# Substitutions in a minibinder against a CGGC domain-containing protein

The target is a bacterial CGGC domain-containing protein.

Target sequence: MKKVMIVGCGHYMSTGTACPGDWKCFKAANLGEGKFGEKAEIMSFVRCDCPGRTVVPNVMTAIKLSGVTPDEIKLSSCMALAKPDCPTLNMQELAGILKAKTGIEVTMGTHEY

Starting binder: GIRYRFAEHYFIEYMKYEIGVFDEDETRRLLRDFYERVRRAGELTEELVREFTEEIRRRFPDKNVDPEKFAKFLRRLEPWLEN

Folding the sequences together gives this model.
Amino acid sequence: MKKVMIVGCGHYMSTGTACPGDWKCFKAANLGEGKFGEKAEIMSFVRCDCPGRTVVPNVMTAIKLSGVTPDEIKLSSCMALAKPDCPTLNMQELAGILKAKTGIEVTMGTHEY
Amino acid sequence: GIRYRFAEHYFIEYMKYEIGVFDEDETRRLLRDFYERVRRAGELTEELVREFTEEIRRRFPDKNVDPEKFAKFLRRLEPWLEN
């Protein structure tokens, strides 16, 4: 089964009403729905904290500590697809940096919006 | 509304970690004043972006605020300043 790391928006999660940690990302992976296309094992969830200076190091640390390299990194729907856009990070640029640092394919979105 | 609370958070975190200004109360007052000017104008104009950028540079001269980078951030923040 494909191993996926999710990167999610910490500010959305901190408000609780924007992203209360409900299971939509996990449901999409578990059922092969939304932006997954097939069932996936979520092996890690990494939080982005504004203005985004720590998310790349935290992804690297999560891989190192788990001892598992994901097959794919997904920027969650709240991070990459929600509107208005994040004012401090460009998600295409972040995806490029993560790909360069990890060698892992990075894609946008988890569940349908 | 909720959008303004997001804008305030984004602005506070930007001022802290991109510029080095950690006084949240001062930062909130700066954003509120700017927001009221944007509301009075009816939109975020390039004149308002320039004026606020220069105000921030004058207020924090020791932080060497990059005017182009700060202006870019303000433009990206605009959708969060809407009611």

All structures and effects on binding described here are computed, not measured.

## R3Q/Y10L/L77F

In the starting binder, our first baseline, R3 touches target P84, Y10 lies against H11, C50 and P87, and L77 also meets P87. Replacing all three ranks far worse, and no reliable bound pose emerges. Losing the broad tyrosine ring may be the cause, though the substitutions cannot be separated.

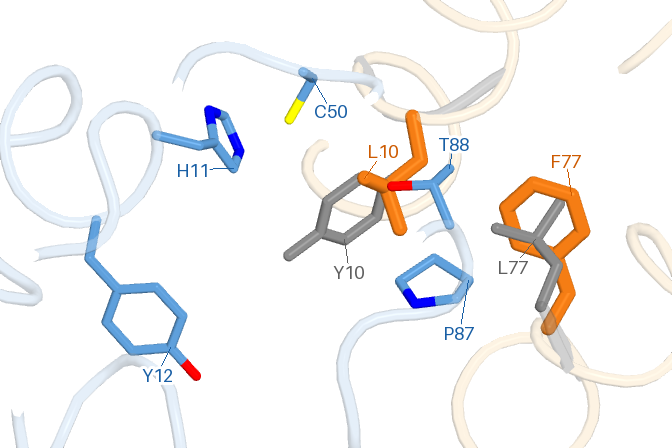
Y10L/L77F overlaid on the baseline pose near target H11, C50 and P87, with old side chains gray, new ones orange and target residues blue. The close-ups each come from a single predicted structure, whose polar contacts are dashed; a bond that most other predictions lack is treated as absent in the text.

## E13S/Y17N

On binder helix 1, E13 touches target C50, while Y17 rests on P51 and makes a backbone hydrogen bond with R53. This pair is predicted to impair binding. S13 still meets C50, and N17 touches P51 and hydrogen-bonds to the C50 backbone, but binder W80 loses target P87. Polar asparagine may be a poorer partner for the P51 ring.

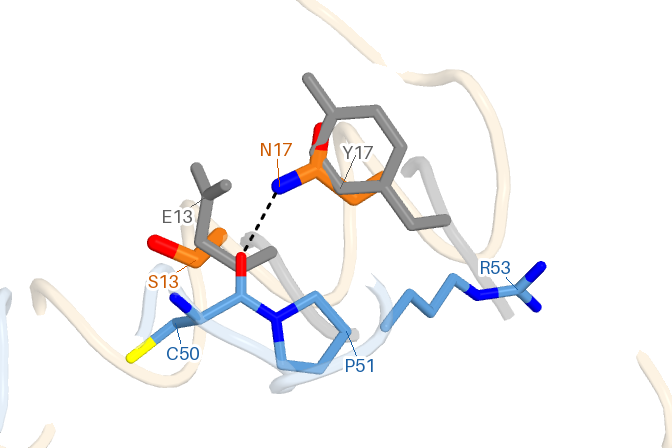
E13S/Y17N beside target C50, P51 and R53.

## Y17V/V38I

Here Y17, the neighbor of target P51 and R53, becomes valine, and V38, off the interface in helix 2, becomes isoleucine. The variant outperforms in silico and becomes the baseline. V17 gives up the hydrogen bond but nestles against both target residues, while I38 makes no lasting contact. A compact nonpolar group plausibly suits this spot, although I38 could contribute through the fold.

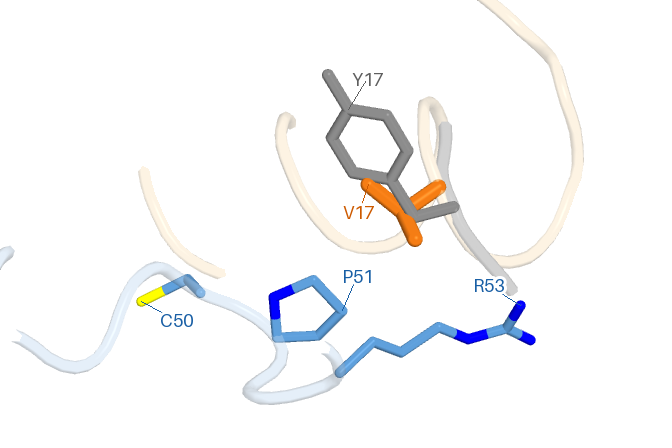
Y17V with target C50, P51 and R53.

## F6V/E13A/R76Y

Binder F6 covers target H11, Y12, T15 and A18, and E13 meets C50. On helix 4, R76 lies against target P87 and hydrogen-bonds to the backbone of C86 and L89. The variant ranks far worse, with no dependable placement. Tyrosine probably cannot reproduce arginine's backbone bonds, and valine offers less surface than phenylalanine.

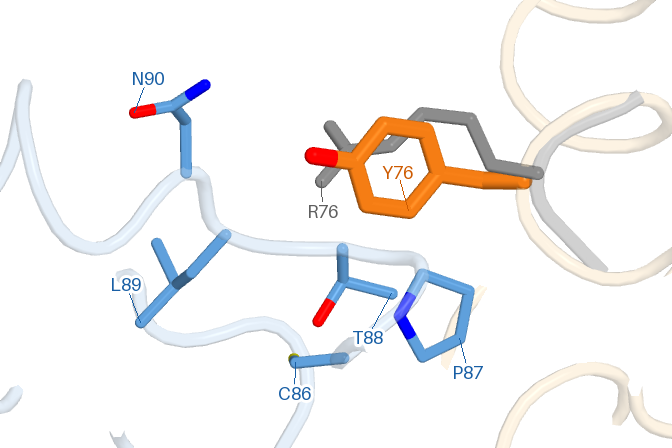
R76Y overlaid on the baseline pose near target C86, P87 and L89.

## F6K/V17L/P79V

These substitutions affect F6 at the target's H11 and Y12, V17 at its P51 and R53, and P79 at its P84. Predicted binding is severely impaired, and the complex is too uncertain to read. One possible cost is putting charged lysine where a ring lay against aromatic neighbors.

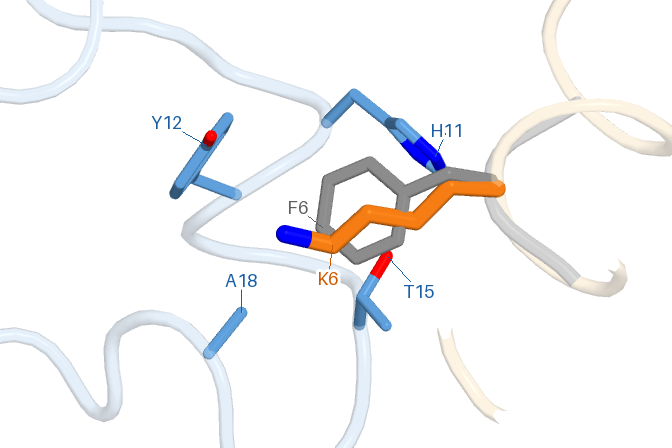
F6K overlaid on the baseline pose near target H11, Y12, T15 and A18.

## V17I/E18Y/L77R

Binder V17 and E18 both touch target P51, E18 forms a salt bridge with R53, and L77 contacts P87. The variant underperforms heavily in silico and finds no convincing pose. Removing the salt bridge and bringing a charge to nonpolar P87 are both plausible causes.

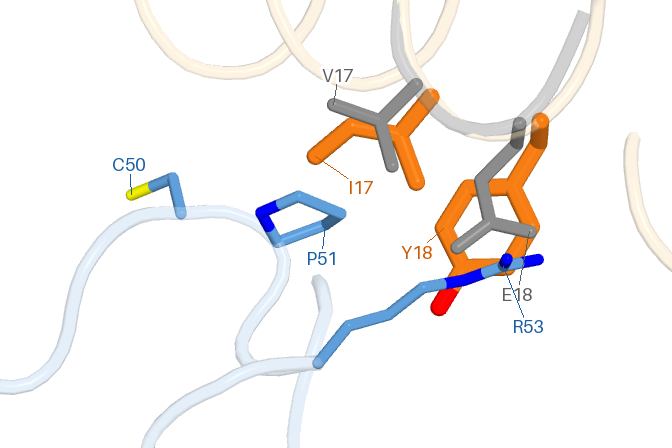
V17I/E18Y overlaid on the baseline pose near target C50, P51 and R53.

## E13S/F34L

E13 contacts target C50, whereas F34 in helix 2 has no regular target partner. The ranking is essentially unchanged, so the baseline stays. Serine preserves the C50 contact, suggesting that glutamate's charge is dispensable and that Y17N was the likelier problem in E13S/Y17N.

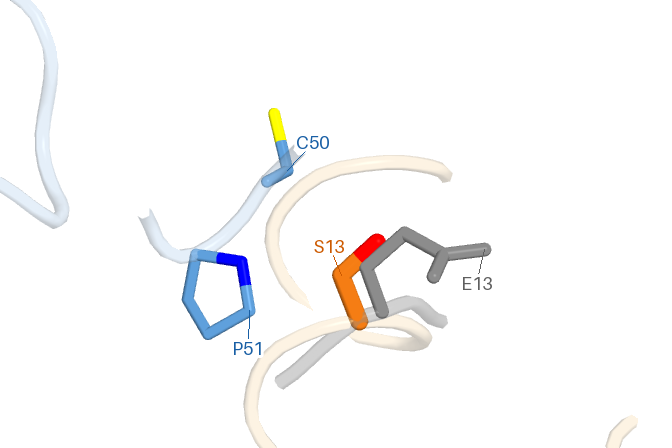
E13S next to target C50 and P51.

## R3W/R76L/L77F

All three positions face one target loop: R3 at P84, R76 at the C86 and L89 backbone, and L77 at P87. Changing them ranks far worse and leaves the binder's position uncertain. Leucine's side chain cannot donate hydrogen bonds, which may explain the drop, though the added rings could also crowd the loop.

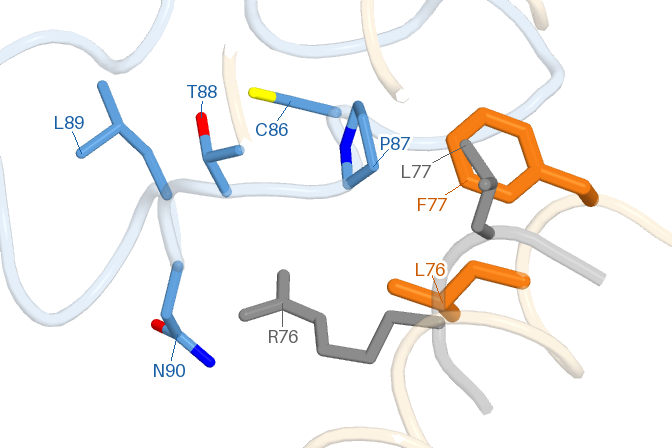
R76L/L77F by target C86, P87, T88 and L89.

## E13K/K63R/N83Q

This variant reverses the charge of E13, beside target C50, and alters binder loop residues K63 and N83, both off the interface. It performs about as well in silico and is not kept. K13 still touches C50, while binder F6 loses target A18. Charge seems to matter little at position 13.

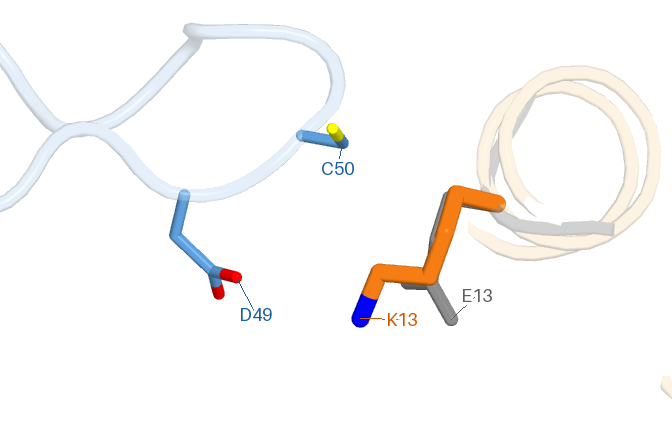
E13K near target D49 and C50.

## E13Q/E18K/R76G

In the baseline, E13 meets target C50, E18 pairs with R53, and R76 holds the backbone of C86 and L89. Together these substitutions are predicted to impair binding greatly, with no trustworthy pose. Lysine probably repels target R53, and glycine both removes arginine's bonding group and may loosen helix 4.

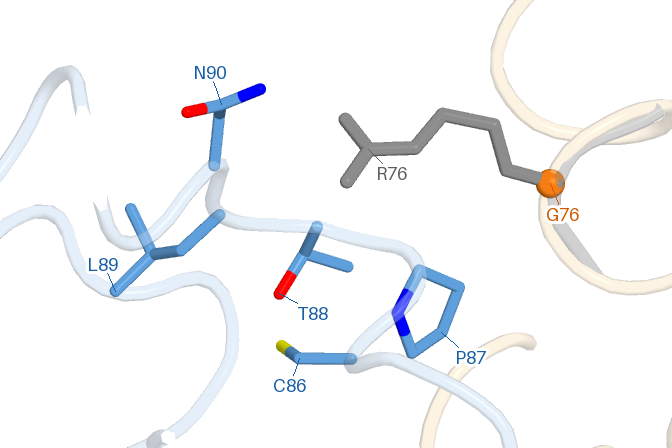
R76G overlaid on the baseline pose near target C86, P87 and L89.

## H9G/Y35H/R57K

Binder H9 hydrogen-bonds to target H11 and touches C50, while Y35 and R57, in helices 2 and 3, lack consistent target contacts. The variant ranks better, and all three substitutions carry forward. G9 only grazes H11, but binder F6 gains a backbone hydrogen bond to it, and W80 loses target P87. Removing the histidine may let helix 1 settle closer, though its effect is not isolated.

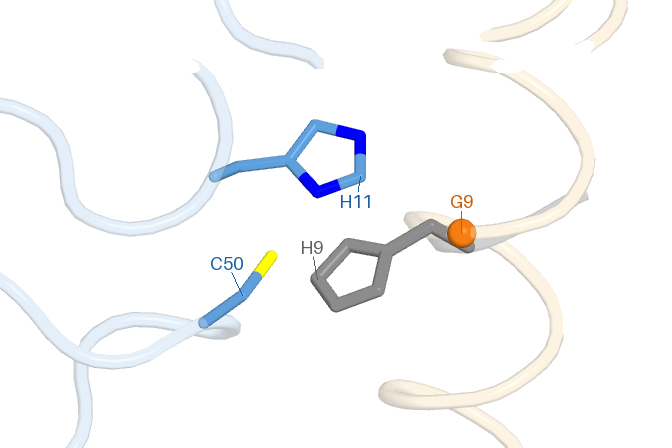
H9G facing target H11 and C50.

## I2S/E13S/N64K

Of binder I2, E13 and N64, only E13 steadily touches the target, at C50. The combination is predicted to improve binding and becomes the baseline. S13 keeps that contact, S2 and K64 stay off the interface, and binder W80 regains target P87. Since E13S/F34L was neutral, serine 13 cannot simply take the credit, and the local contacts do not explain the gain.

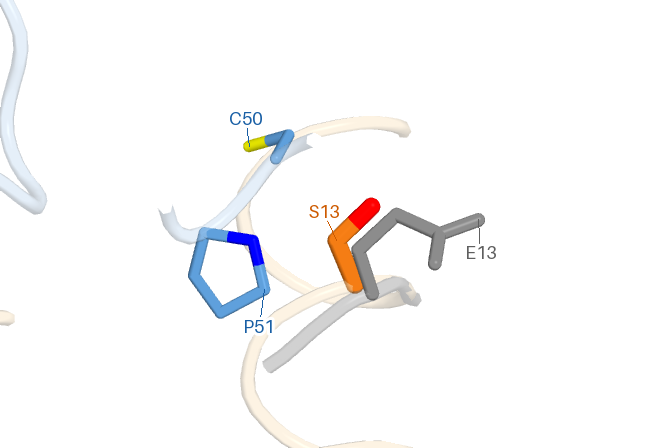
E13S alongside target C50 and P51.

## F6M/D25G/E78Y

F6 spans target H11, Y12, T15 and A18, whereas binder D25 and E78 have no stable target partners. This variant ranks far worse. M6 keeps all but A18, yet the binder shifts: its Y10 gains target Y12, P84 and D85, while R3 loses P84, S13 loses C50 and V17 loses R53. The rearrangement may be the cost, but its source is unclear.

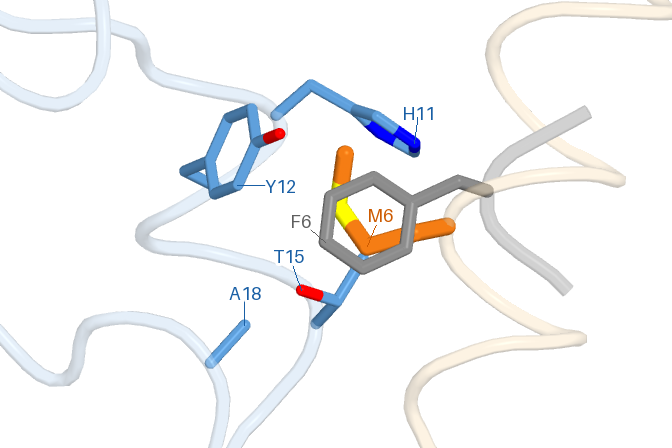
F6M among target H11, Y12, T15 and A18.

## F6M/E68A/K69D

The same F6 substitution at the target's H11 patch now accompanies changes to E68 and K69, noncontacting residues in helix 4. Predicted binding holds level, and the baseline stands. M6 retains the backbone bond and target H11, Y12 and T15, losing only A18. That points toward D25G or E78Y in the previous drop.

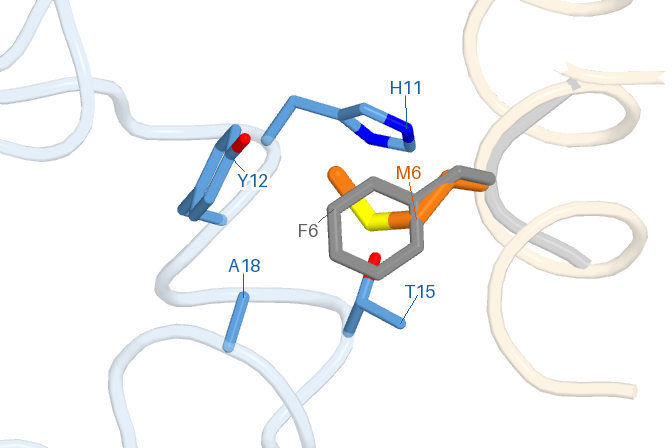
F6M against target H11, Y12, T15 and A18.

## R5N/Y10S/R76T

Binder R5 touches target T15, Y10 bridges H11, C50 and P87, and R76 bonds to C86 and L89. With all three shortened, the variant underperforms by a wide margin in silico and cannot be placed reliably. The smaller side chains probably fall short of their partners.

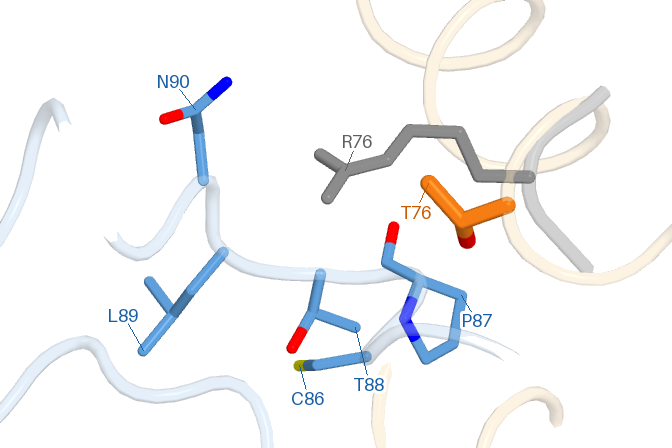
R76T overlaid on the baseline pose near target C86, P87 and L89.

## F6M/K16R

F6, on target H11, Y12, T15 and A18, changes together with K16, a helix 1 residue without a steady contact. The ranking barely moves, and neither substitution is kept. M6 again loses only A18, and R16 just brushes target C50. Methionine appears to supply enough nonpolar bulk to replace the ring.

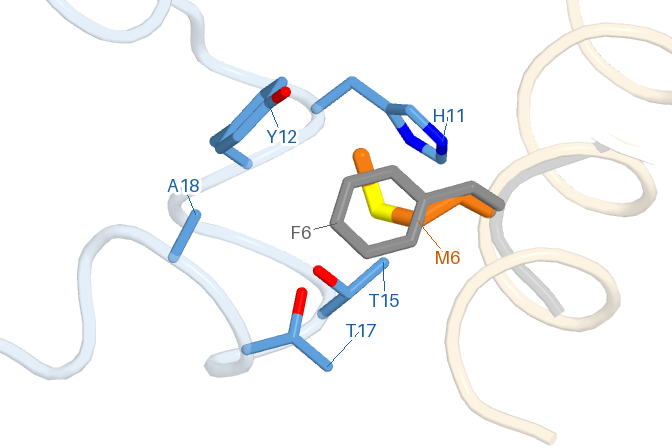
F6M with target H11, Y12, T15, T17 and A18.

## F6P/V17I/F73W

F6 covers the target's H11 patch, V17 meets its P51 and R53, and F73 in helix 4 rests on its P87 and T88. The result ranks far worse, without a credible complex. Proline may distort helix 1, and the larger residues at 17 and 73 may not fit.

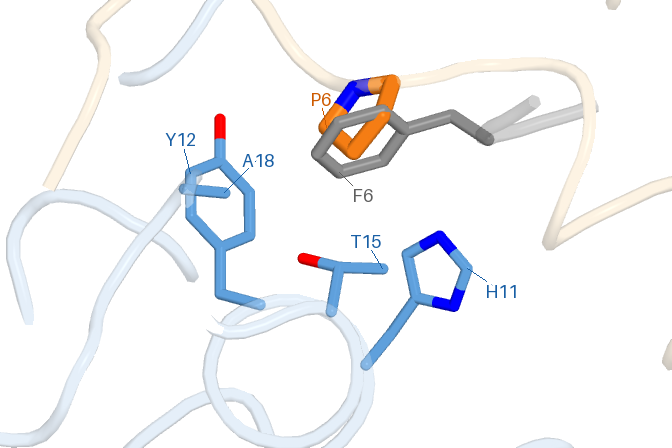
F6P near target H11, Y12, T15 and A18.

## The resulting design

The best design combines Y17V/V38I, H9G/Y35H/R57K and I2S/E13S/N64K. It ranks far better than the start, and its interface is predicted with confidence.

Final binder: GSRYRFAEGYFISYMKVEIGVFDEDETRRLLRDFHERIRRAGELTEELVREFTEEIKRRFPDKKVDPEKFAKFLRRLEPWLEN

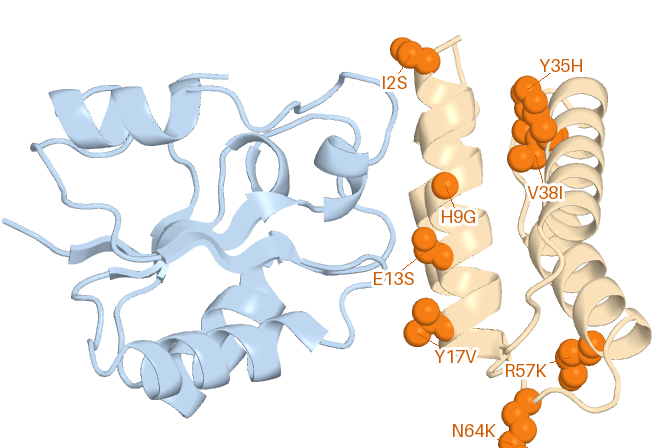
The final complex, with the target pale blue, the binder pale orange and side chains that differ from the start as orange spheres.

## What this target wants

The predictions favor a binder whose helix 4 covers the target's proline-containing loop. Binder F73, L77, P79 and W80 supply nonpolar surface around target P84 and P87, while R76 and W80 hydrogen-bond to the loop's backbone. Every variant replacing R76 ranks far worse, although each carries other substitutions too.

On helix 1, the favored pattern is a large nonpolar residue at 6, phenylalanine or methionine, against target H11 and Y12, and a tyrosine at 10 spanning H11, C50 and P87. Compact V17 suits target P51, and acidic E18 pairs with R53. Glycine works at binder position 9, and position 13 accepts glutamate, serine or lysine.

The predictions argue against shrinking binder Y10, removing the negative charge of E18, replacing R76, enlarging L77, or putting valine, lysine or proline at 6. These warnings all come from combined substitutions, so the cost of each one alone remains uncertain.